The target was Cu-Zn superoxide dismutase from Paracoccus.

Target sequence: MPFRTAAALGLLLALPAAAQDAAAPAEGEAPMIAEIKTAEGESLGTATAVATPSGMMLVTLELQGVPAGIHGAHIHEAGECSPPDFESAGGHLAGDKDHGVMAANGPHPGDLPNIHVPDSGALTVEYFVAGLTPDLIADDDGSAIIIHEHPDDYVGQPSGHAGGRIGCGTFAQAN

Starting minibinder sequence: LTAEEIARRVRRVVRRRRGMDHESAEWYDVTPDFRDLHLIAADGRILVFYVRREGDVYRVLAADAVEFAEIR

All structures and binding outcomes here were predicted by computer, not measured.

The first mutant combined His38Met and Leu61Ile. In the starting binder, His38 rested against target His116, and Leu61 only grazed target Val101. This mutant was predicted to bind far more weakly than the start. It had no reliable bound pose, so neither mutation could be singled out.

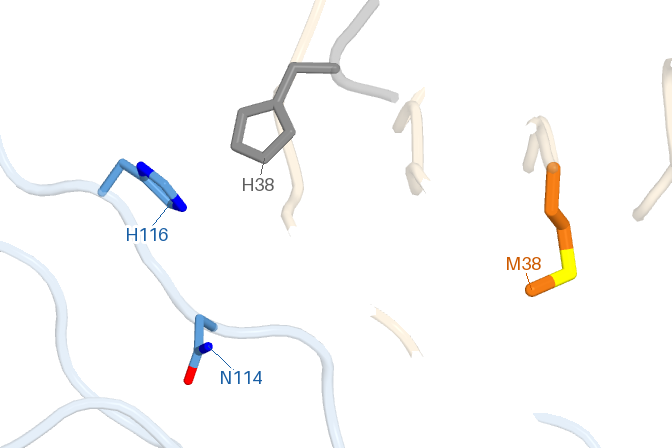
His38Met overlaid on the starting pose near target Asn114 and His116, with the old side chain gray, the new one orange and target residues blue. Each close-up shows one of several predicted models, with close polar atoms joined by dashes; the text counts only contacts that most of the models share.

His38Asp came next, paired with Ala63Leu in a loop that lightly touched target Met56 and Phe128. With both mutations, the modelled complex seemed much more loosely bound. No convincing placement emerged; a charge beside target His116 or extra bulk in the loop could have been responsible.

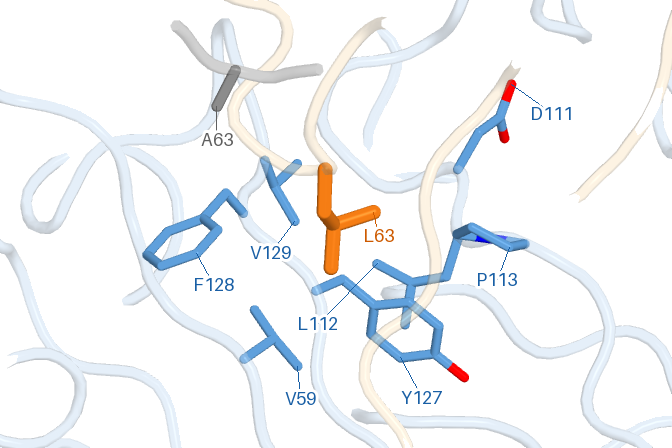
Ala63Leu overlaid on the starting pose near target Pro113, Tyr127 and Phe128.

Arg15Val changed a helix residue with no stable target contact, while His38Ser again replaced the partner of target His116. Against the starting design, the pair sharply lowered predicted affinity. The pose was again uncertain. All three mutants had lost His38, suggesting that its ring mattered, although it was never changed alone.

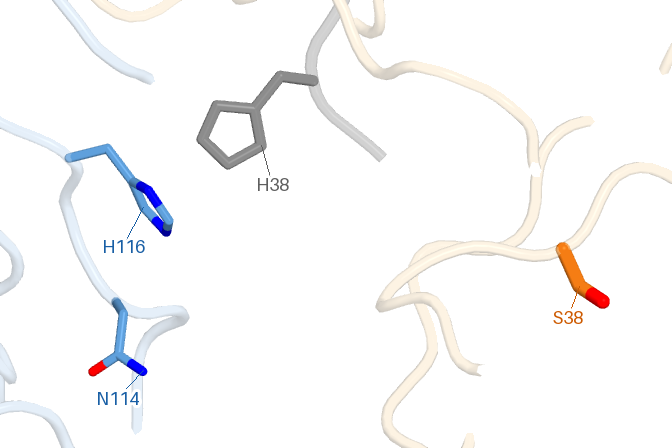
His38Ser overlaid on the starting pose near target Asn114 and His116.

Thr31Ser and Phe34Leu trimmed side chains on the binder's first two strands. Thr31 had touched target Met102, and Phe34 had lain against target Val101, Met102 and Tyr154. Together they likely made a tighter binder, by the prediction, and this mutant became the current lead. Leu34 kept all three partners, while Ser31 had no stable contact. The pose shifted: binder Ile46 left target Val125, and binder Arg52 reached target Met102 and hydrogen-bonded to the Val101 backbone. The smaller side chains may have let the binder settle more favorably.

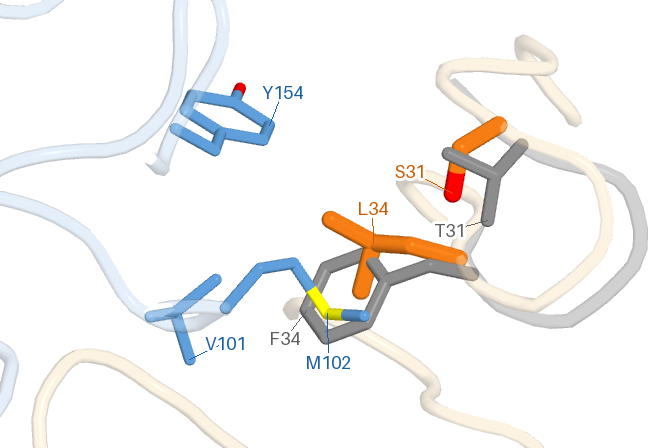
Phe34Leu and Thr31Ser with target Val101, Met102 and Tyr154.

Ala65Gly removed a methyl group from a loop residue with no lasting target contact. Modelled in complex, this mutant was seemingly a far stronger binder, and it became the current lead, carrying Ser31 and Leu34 forward. Gly65 merely brushed target Pro107, but binder Ser31, Ile46 and Phe49 gained packing against target Met102, Val125 and Phe128, respectively. Some packing on target Tyr154 was lost, as was a hydrogen bond from binder Tyr50 to the target Leu112 backbone. Glycine allows backbone shapes that alanine disfavors, which may have helped the loop seat.

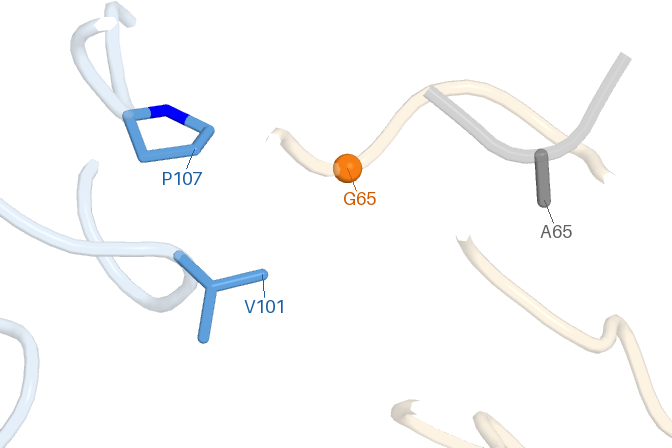
Ala65Gly near target Val101 and Pro107, with the old binder overlaid on the new pose.

Phe68Asp replaced a ring on the binder's fifth strand that lay against target Met56 and Phe128. This mutant was computed to bind much more weakly than the current lead. Asp68 made no stable contact, the pose moved, and binder Phe49 and Ala62 came away from target Phe128. A small, charged side chain probably could not cover this hydrophobic patch.

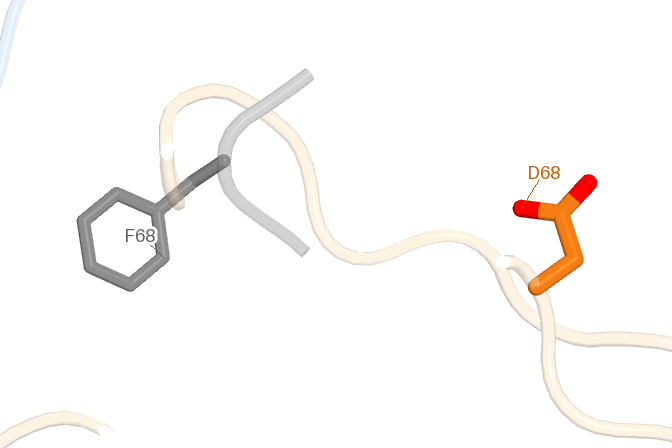
Phe68Asp, with the old binder overlaid on the new pose.

Asp64Leu and Glu67Ile replaced two acidic loop residues. Asp64 had touched target Pro109, Val129 and Ala130 and hydrogen-bonded to the backbone of Ala130 and Gly131; Glu67 had only skimmed target Met56. With these mutations, the predicted complex seemed far looser. Leu64 contacted target Pro109, Ala130 and Gly131 without the hydrogen bonds, Ile67 found no steady partner, and binder Ala63 lost target Pro113 and Tyr127. The missing bonds were a plausible cause, though the two mutations were not separated.

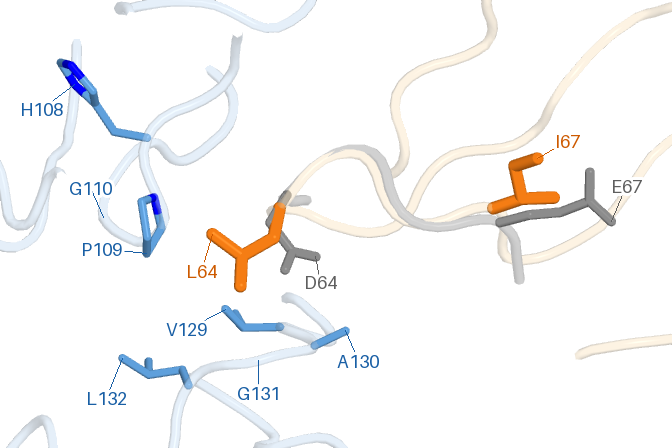
Asp64Leu and Glu67Ile with target Pro109, Val129, Ala130 and Gly131.

Arg52Met, on the third strand, replaced a side chain hydrogen-bonded to the target Val101 backbone. It kept predicted affinity near that of the current lead and was not carried forward. Met52 barely reached Val101, while binder Asp36 and Val48 gained packing on target Tyr154 and Val125. The bond was apparently dispensable, or offset by those gains.

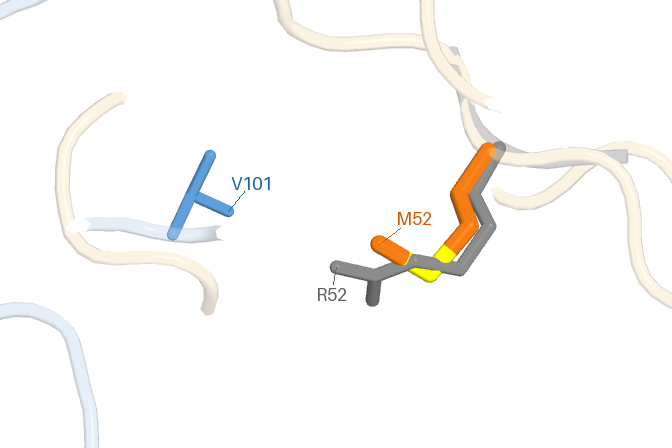
Arg52Met with target Val101.

Gly44Tyr added a large ring at a third-strand position in faint contact with target Thr124. It was predicted to make a much looser binder than the current lead. Tyr44 found no stable partner, and binder Arg18, Ser31 and Arg52 lost interactions with target Ser54, Met102 and Val101. These scattered losses hinted at disturbed seating, but the local contacts did not explain it.

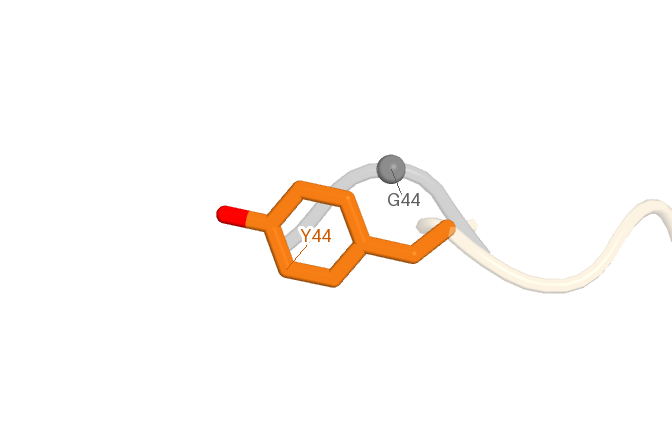
Gly44Tyr, with the old binder overlaid on the new pose.

Ile46His altered a third-strand residue that touched target Val125 and paired, backbone to backbone, with target Thr124 and Glu126. The modelled mutant seemed about equal to the current lead, which was retained. His46 kept those interactions and added target Leu123, while binder His38 lost target His116. Strand pairing relies on main-chain atoms, which probably explained the tolerance.

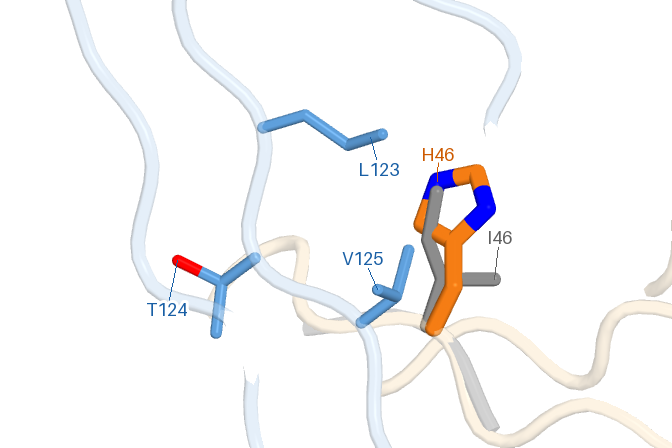
Ile46His with target Leu123, Thr124 and Val125.

Asp64Phe changed only the loop aspartate that bonded to target Ala130 and Gly131. This mutant was expected to bind far more weakly than the current lead. Phe64 spread over target Pro107, His108, Pro109, Ala130 and Gly131, but the hydrogen bonds vanished and binder Ala63 again lost target Pro113 and Tyr127. As with leucine, hydrophobic contact seemed a poor substitute for a polar anchor.

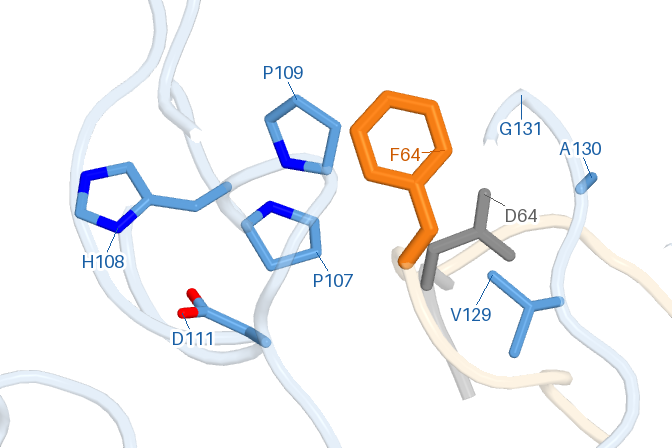
Asp64Phe with target Pro107, His108, Pro109, Ala130 and Gly131.

Arg52Gly removed the side chain bonded to target Val101, and Gly65Leu enlarged the loop residue beside target Pro107. With both, the computed complex seemed much more loosely bound. No dependable pose was found. Since methionine had been tolerated at 52 and glycine favored at 65, Leu65 was the likelier cause, although glycine could also have destabilized the third strand.

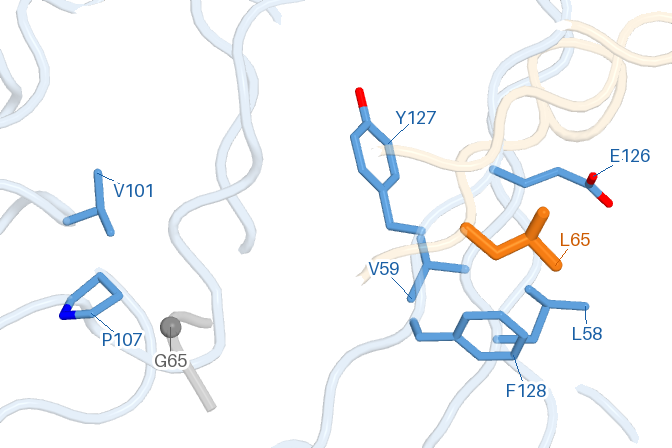
Gly65Leu overlaid on the earlier pose near target Val101, Pro107, Tyr127 and Phe128.

Arg18Gln changed a helix residue that hydrogen-bonded to target Ser54 and leaned on target Phe128. Predicted affinity stayed about at baseline, and the current lead was kept. Gln18 held on to Phe128 but lost the bond, and binder Asp64 lost target Pro109. Neither the Ser54 bond nor the positive charge appeared essential.

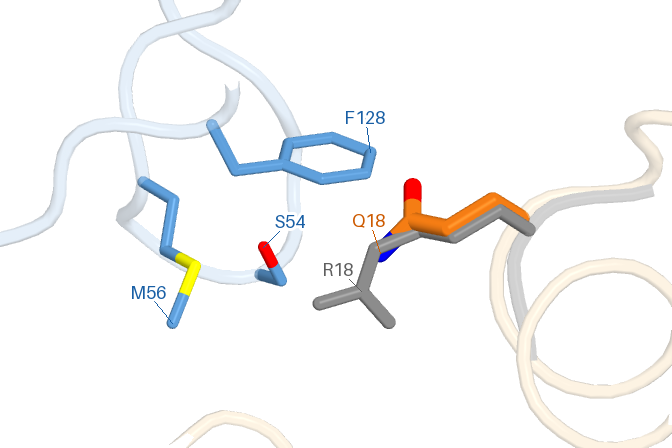
Arg18Gln with target Ser54, Met56 and Phe128.

Ile46Val shortened the side chain on target Val125, while Gly65Ala restored the original residue near target Pro107. In the model, the pair made a far looser binder than the current lead. Val46 kept its backbone pairing but lost Val125, Ala65 had no stable contact, and binder Ala63 left target Pro113 and Tyr127. Undoing the glycine probably accounted for much of the drop, given its earlier effect alone.

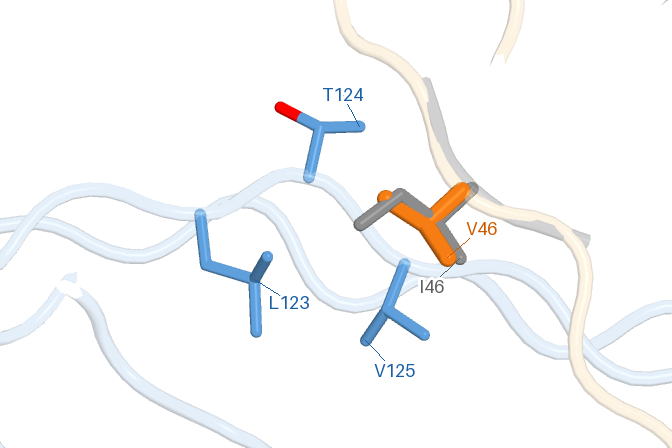
Ile46Val with target Leu123, Thr124 and Val125.

Ala63Phe enlarged a loop residue that nestled against target Pro113 and Tyr127 and shared a backbone hydrogen bond with target Phe128. Modelled with the target, this mutant was seemingly a much weaker binder. Phe63 held no steady contact, and binder Asp64 lost packing on target Pro109 and Val129. The ring was probably too large for the site and displaced the loop.

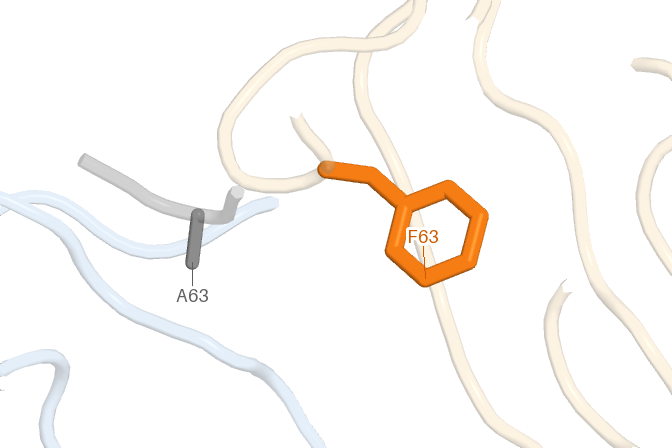
Ala63Phe, with the old binder overlaid on the new pose.

The best design overall carried Thr31Ser, Phe34Leu and Ala65Gly. It had a confidently modelled interface and was predicted to bind far more strongly than the start.

Final sequence: LTAEEIARRVRRVVRRRRGMDHESAEWYDVSPDLRDLHLIAADGRILVFYVRREGDVYRVLAADGVEFAEIR

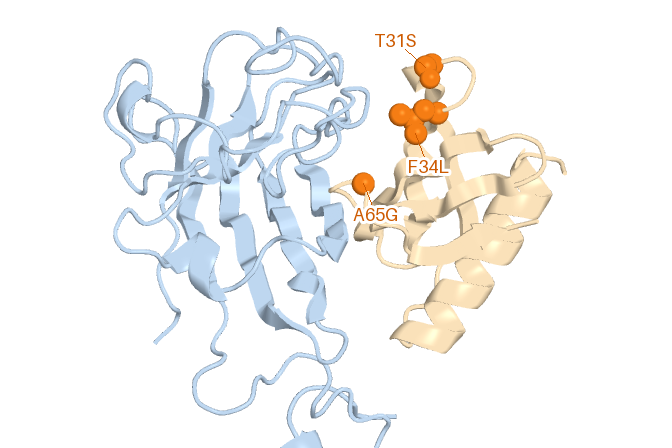
The final complex, with the target pale blue, the binder pale orange and the Thr31Ser, Phe34Leu and Ala65Gly sites as orange spheres.

The predictions favored a binder whose backbone paired with the target strand from Thr124 to Phe128, through binder positions 46, 48 and 63. The clearest side-chain preferences lay in and after the binder's loop: a small alanine at 63, a hydrogen-bonding aspartate at 64, glycine at 65, and a hydrophobic phenylalanine at 68 over target Met56 and Phe128. Binder Ser31 and Leu34 were favored as a pair beside target Met102, and binder His38 seemed worth keeping against target His116, on less direct evidence. The binder tolerated glutamine at 18, histidine at 46 and methionine at 52. The predictions argued against bulk at 44 or 63, hydrophobic replacements at 64, a side chain at 65 and a negative charge at 68.